Designing a minibinder for a UspA-like universal stress protein

The target is the UspA-like universal stress protein from Saccharomonospora.

Target sequence: MARKTNKPIVVGVDRSPAARVALEWAIDEALVRDCAVRAVVVWSVDVTREPPWEPVEKIRARHARELDDTLAEVTRGREHLPRIVPVVIEAAPAAGLIEASEGAAMLVVARRAGQWVRRALLGSVSSACVKHARVPVVVIPPSDEPWEGAEAASEAEGSEDVAGAEEWPVDEQAPPGR

Starting binder sequence: MSPEEVKKIMEEKGFDPEDLAKRPPVEIFAKNEDNEIPAIAFVKKDGKPVVYANDGKDIDDLSNFTEVEL

All structures and outcomes described here are computed predictions, plausible but not confirmed by measurement.

Is the lysine 31 to phenylalanine variant a poorer binder than the starting design, our template?

Result: Yes, it is predicted to be poorer. In a binder loop, Lys31 hydrogen-bonds to the backbone of target Val130, Lys131 and Ala133. Phenylalanine cannot donate these bonds and rests on target Pro136 instead, while the whole binder shifts. The new packing apparently fails to replace a polar anchor, and the template stays.

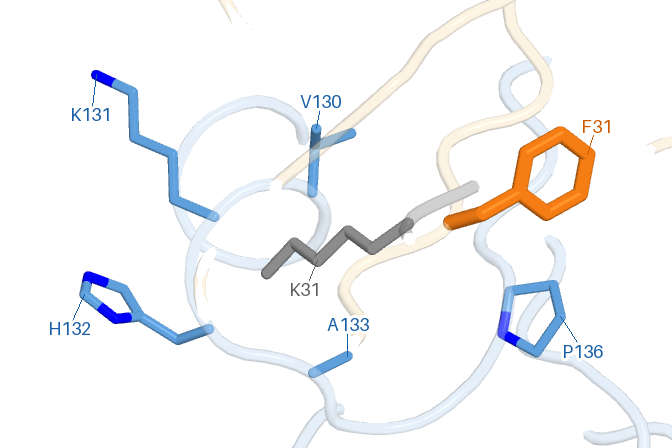
Lysine 31 to phenylalanine, with the old side chain in gray, the new one in orange and target residues including Val130, Lys131 and Pro136 in blue. These views use one predicted model apiece and draw its polar contacts as dashes; a bond that most other predictions lack is treated as absent in the text.

Is the leucine 62 to alanine variant predicted to bind the target more strongly?

Result: No, it appears comparable. Binder Leu62, in a loop, lies against target Leu121, Trp147 and Ala150. Alanine gives up that packing but forms a backbone hydrogen bond with target Arg119, while binder Phe65 reaches target Leu121. These gains may offset the loss. The template keeps leucine.

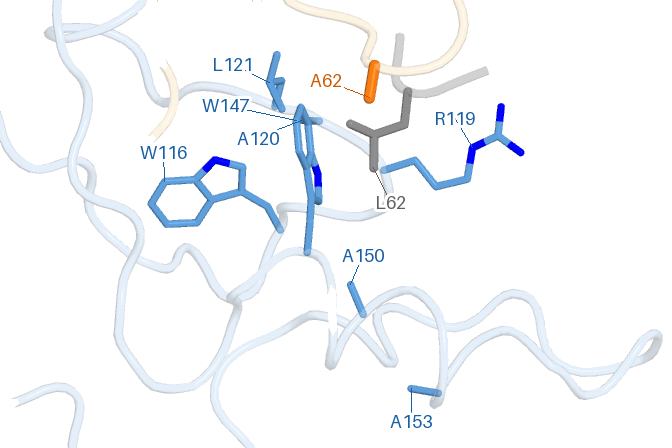
Leucine 62 to alanine, with target Arg119, Leu121, Trp147 and Ala150.

Briefly, what does lysine 31 to isoleucine do to binding?

Result: It impairs predicted binding, and the change is dropped. Isoleucine loses the lysine's hydrogen bonds and finds no lasting contact. Binder Val26 gains target Ile140, but binder Tyr52 leaves target Trp147. Two differently shaped hydrophobic residues have now fallen short, suggesting that the lysine's amino group matters.

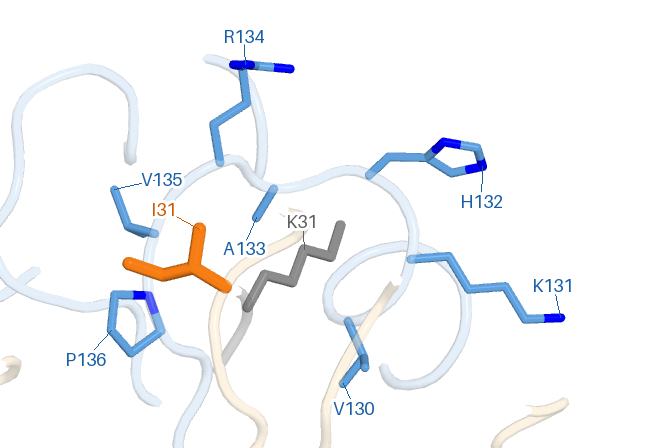
Lysine 31 to isoleucine, beside the target stretch from Val130 to Pro136.

Is binding preserved in the leucine 62 to serine variant?

Result: Yes, modelled binding is essentially preserved. Serine trades the leucine's hydrophobic contacts for hydrogen bonds to the backbone of target Val117 and Arg119, and also touches Val117. This target loop seems able to accommodate a small polar partner too. The template is unchanged.

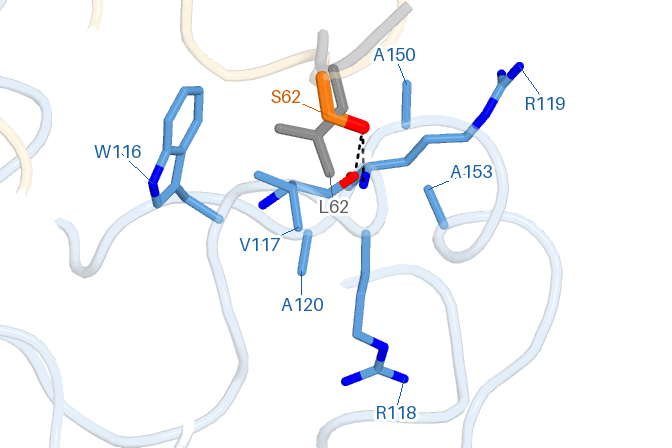
Leucine 62 to serine, with target Val117, Arg119 and Ala150.

Is the phenylalanine 65 to valine variant a poorer binder than the template?

Result: Yes, it is expected to be poorer. From a binder loop, Phe65 leans on target Trp147. Valine makes no consistent contact, and binder Tyr52 loses the same tryptophan. The shorter side chain probably breaks up an aromatic cluster, so phenylalanine stays.

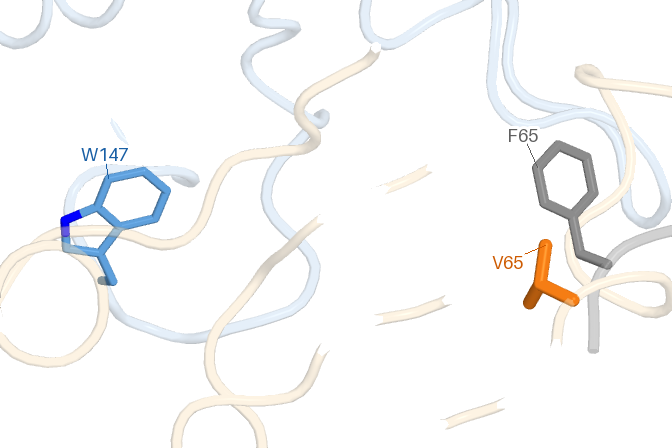
Phenylalanine 65 to valine, with target Trp147.

Is the arginine 23 to tyrosine variant predicted to bind more strongly?

Result: No, it appears to bind far more weakly. The binder's loop residue Arg23 meets a target helix, forming a salt bridge with Glu29, hydrogen-bonding to the Trp25 backbone and lying along Trp25 and Asp28. With tyrosine the binder cannot be placed reliably, so its new contacts are unknown. Losing the positive charge and flexible reach is a likely cause. Arginine is retained.

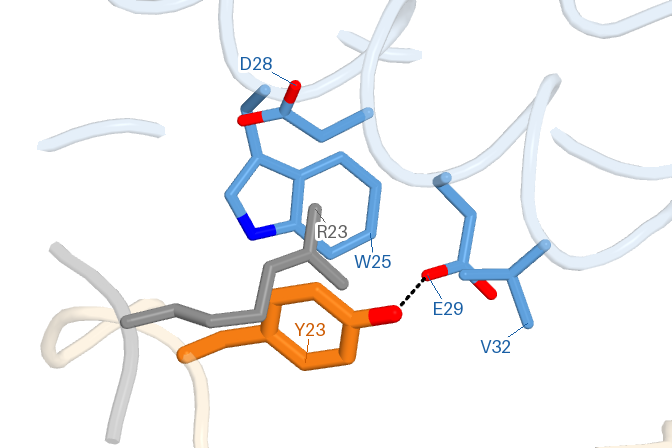
Arginine 23 to tyrosine, with target Trp25, Asp28, Glu29 and Val32.

In short, how does isoleucine 59 to valine affect binding?

Result: It has no appreciable predicted effect. At this binder loop position, both side chains contact Val130 and Lys131 on a target helix, so the extra carbon of isoleucine seems dispensable. The template stays as it is.

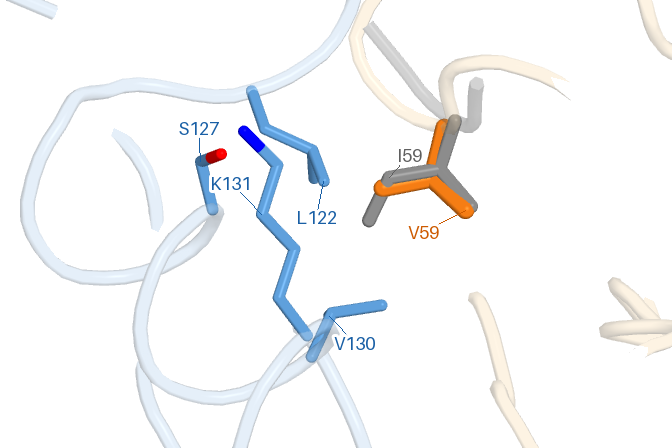
Isoleucine 59 to valine, with target Val130 and Lys131.

Is binding preserved in the leucine 62 to proline variant?

Result: Yes, it is predicted to be essentially preserved. Proline only grazes target Leu121 and Trp147, both of which leucine packs against. As in the alanine variant, binder Phe65 picks up target Leu121 and may compensate. The change is not adopted.

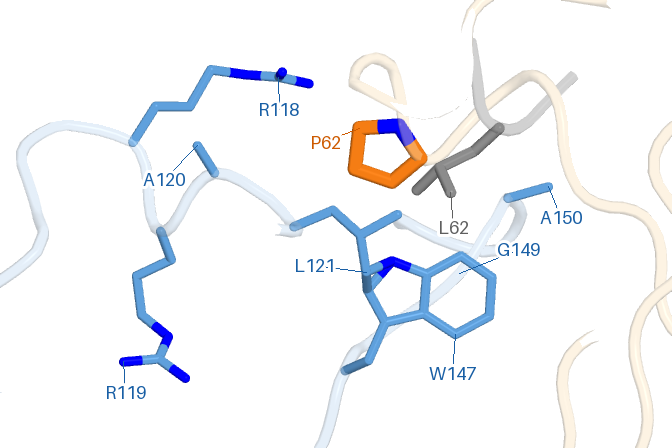
Leucine 62 to proline, with target Leu121, Trp147 and Ala150.

Is the leucine 62 to methionine variant a poorer binder than the template?

Result: No, it is modelled as equivalent. The flexible methionine settles against target Arg119 instead of the leucine's partners, and binder Phe65 again covers target Leu121. The contacts rearrange without evident gain, and leucine remains.

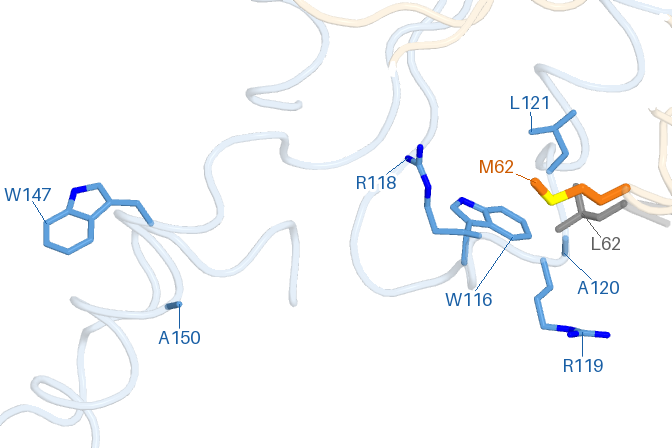
Leucine 62 to methionine, with target Arg119, Leu121 and Trp147.

Is the isoleucine 28 to arginine variant predicted to bind more strongly?

Result: No, it appears to bind much more weakly and is discarded. Binder Ile28 touches target Val138 from the binder's first strand, which pairs with a target strand through backbone hydrogen bonds to Val137 and Val139. Arginine yields no dependable bound structure. A long, charged side chain plausibly fits badly on this hydrophobic patch and disturbs the pairing.

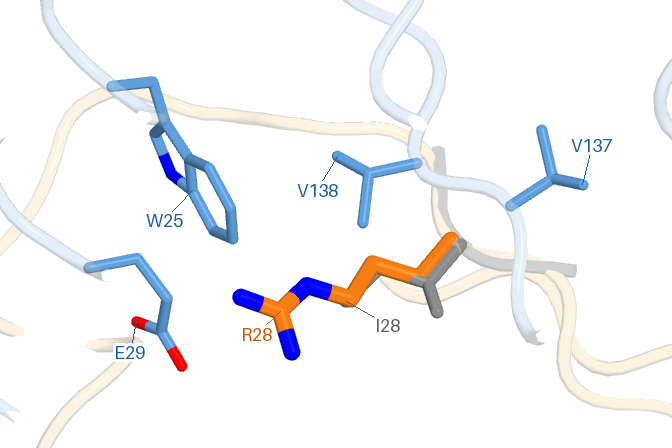
Isoleucine 28 to arginine, with target Trp25, Glu29, Val137 and Val138.

Briefly, what does isoleucine 28 to leucine do to binding?

Result: Computed binding is about the same. Leucine merely brushes target Pro136, Val137 and Val138. Binder Val26 gains target Ile140, while binder Asp60 loses its hydrogen bond to target Ser127. Set beside the arginine variant, this suggests that staying nonpolar matters more here than close packing. The template keeps isoleucine.

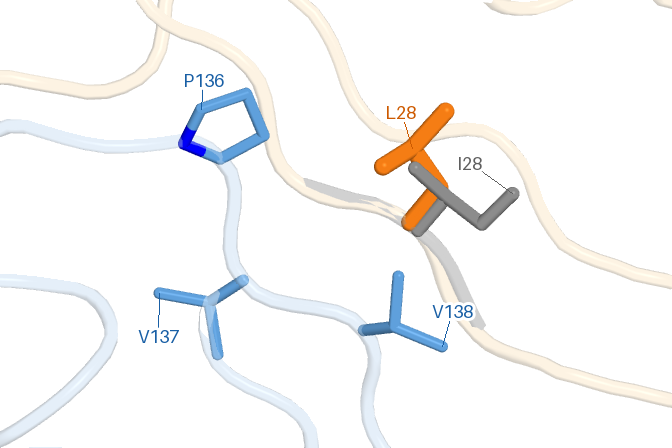
Isoleucine 28 to leucine, with target Pro136, Val137 and Val138.

Is binding preserved in the lysine 45 to histidine variant?

Result: Yes, predicted binding is essentially preserved. On the binder's second strand, Lys45 hardly reaches target Glu148, whereas histidine rests against it. The added contact seems to contribute little, and the change is not carried forward.

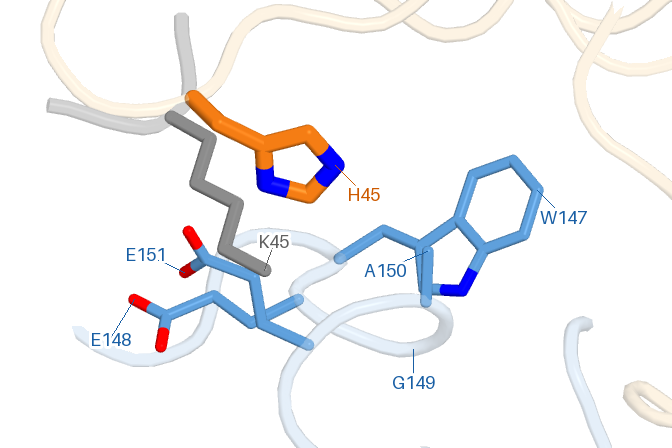
Lysine 45 to histidine, with target residues Trp147 through Glu151.

Is the proline 25 to tyrosine variant a poorer binder than the template?

Result: Yes, it is predicted to be poorer. Binder Pro25, just before the first strand, skims target Pro141, and tyrosine makes fuller contact with it. The contacts therefore do not explain the loss, though proline's rigidity may help shape this loop. Proline stays.

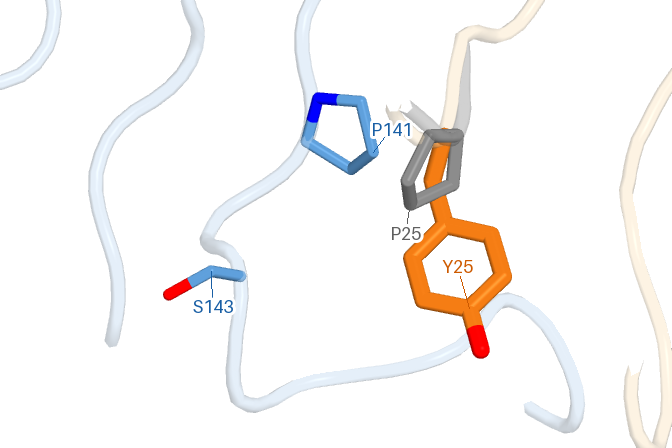
Proline 25 to tyrosine, with target Pro141 and Ser143.

Is the leucine 62 to glutamine variant predicted to bind more strongly?

Result: No, it appears comparable. Glutamine keeps contact with target Trp147 and exchanges target Leu121 and Ala150 for Trp116, Gly149 and Ala153. This region seems to offer several arrangements of similar value, and the template is left alone.

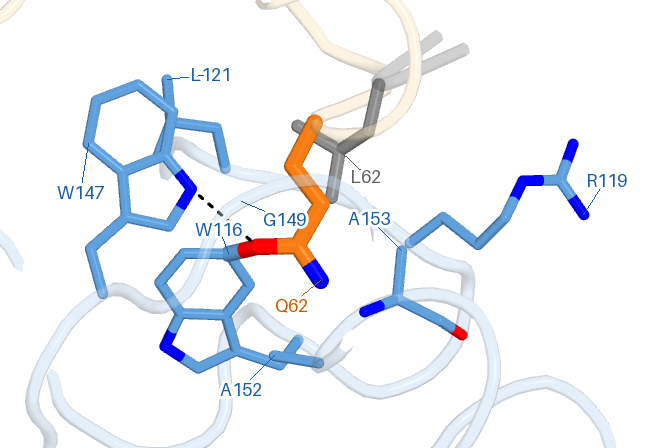
Leucine 62 to glutamine, with target Trp116, Trp147, Gly149 and Ala153.

In short, how does glutamate 27 to threonine affect binding?

Result: It greatly improves predicted binding, and this variant becomes the template. On the binder's first strand, Glu27 forms a salt bridge with target Arg111, touches target Trp147 and shares a backbone hydrogen bond with target Val139. Threonine keeps only the backbone bond.

Elsewhere, binder Val26, Lys31 and Ile37 gain packing against target Ile140, Val135 and Val130, respectively, while binder Phe15, Ile28 and Asp60 lose their contacts with target Pro136, Val138 and Ser127. No single contact explains so large a gain. Threonine, branched near the backbone, favors strand geometry and may steady the pairing. It also spares the interface the cost of partly burying a charge.

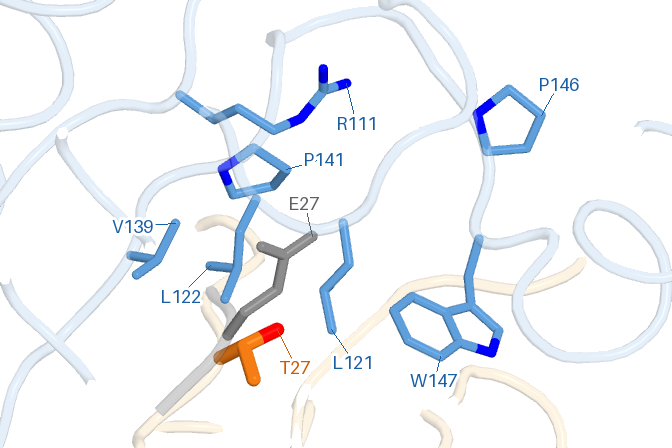
Glutamate 27 to threonine, with target Arg111, Val139 and Trp147.

Is binding preserved when alanine 41 to tyrosine is added to the new template?

Result: No, modelled binding is sharply reduced. Binder Ala41, on the second strand, sits against target Trp147. Tyrosine holds no stable target contact, and binder Val43 also loses the tryptophan. Binder Lys31 leaves target Val135, although binder Ile59 gains target Leu122. The large ring probably crowds the space that receives Trp147, and alanine stays.

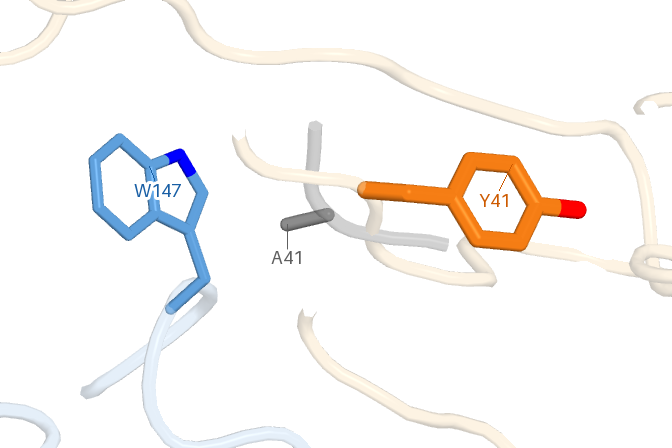
Alanine 41 to tyrosine, with target Trp147.

Is the valine 26 to histidine variant a poorer binder than the template?

Result: No, it is predicted to be better, and the change is kept. On the first strand, binder Val26 contacts target Trp25, Val138 and Ile140. Histidine gives up Ile140, retains the other two and adds a hydrogen bond to Trp25. Nearby, binder Arg23, Pro24 and Pro25 gain packing against target Asp28, Val21 and Pro141, respectively, while binder Phe15 loses target Val138. A ring that both packs and hydrogen-bonds seems to seat this segment better.

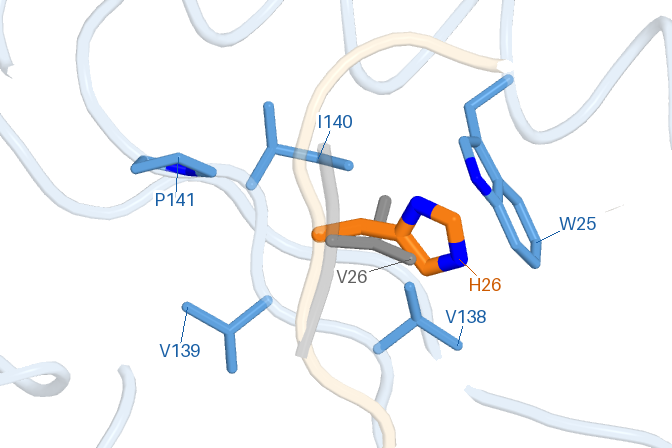
Valine 26 to histidine, with target Trp25, Val138 and Ile140.

The best design overall combines glutamate 27 to threonine with valine 26 to histidine. It is predicted to bind far better than the starting design, and its interface is modelled with confidence.

Final binder sequence: MSPEEVKKIMEEKGFDPEDLAKRPPHTIFAKNEDNEIPAIAFVKKDGKPVVYANDGKDIDDLSNFTEVEL

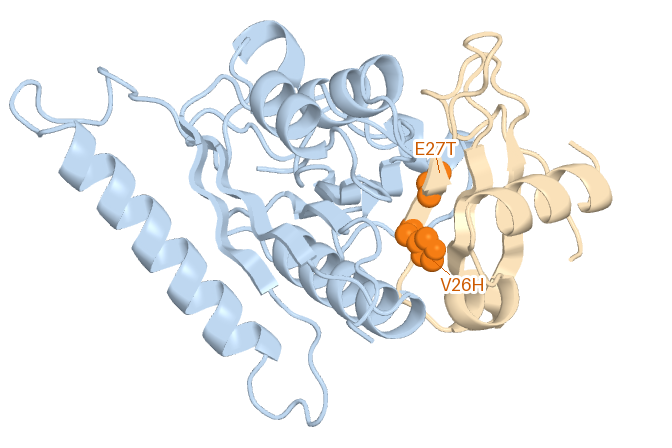
The final complex, with the target in pale blue, the binder in pale orange and the changed side chains, His26 and Thr27, as orange spheres.

The predictions favor a binder whose first strand pairs with the target's, through backbone bonds from binder Thr27 and Phe29 to target Val139 and Val137. Along this binder strand they prefer histidine at 26 to engage target Trp25, threonine over glutamate at 27 even at the cost of a salt bridge, and a nonpolar residue at 28. On either side they favor long, basic hydrogen-bond donors: binder Arg23 for target Trp25 and Glu29, and binder Lys31 for the backbone around target Lys131.

Near target Trp147 and Leu121, the predictions favor keeping binder position 41 small and position 65 aromatic. Binder position 62 tolerates varied side chains, and the changes tried at 45 and 59 make little difference. The changes they warn against are arginine at 28, tyrosine at 23, 25 or 41, hydrophobic replacements at 31 and valine at 65.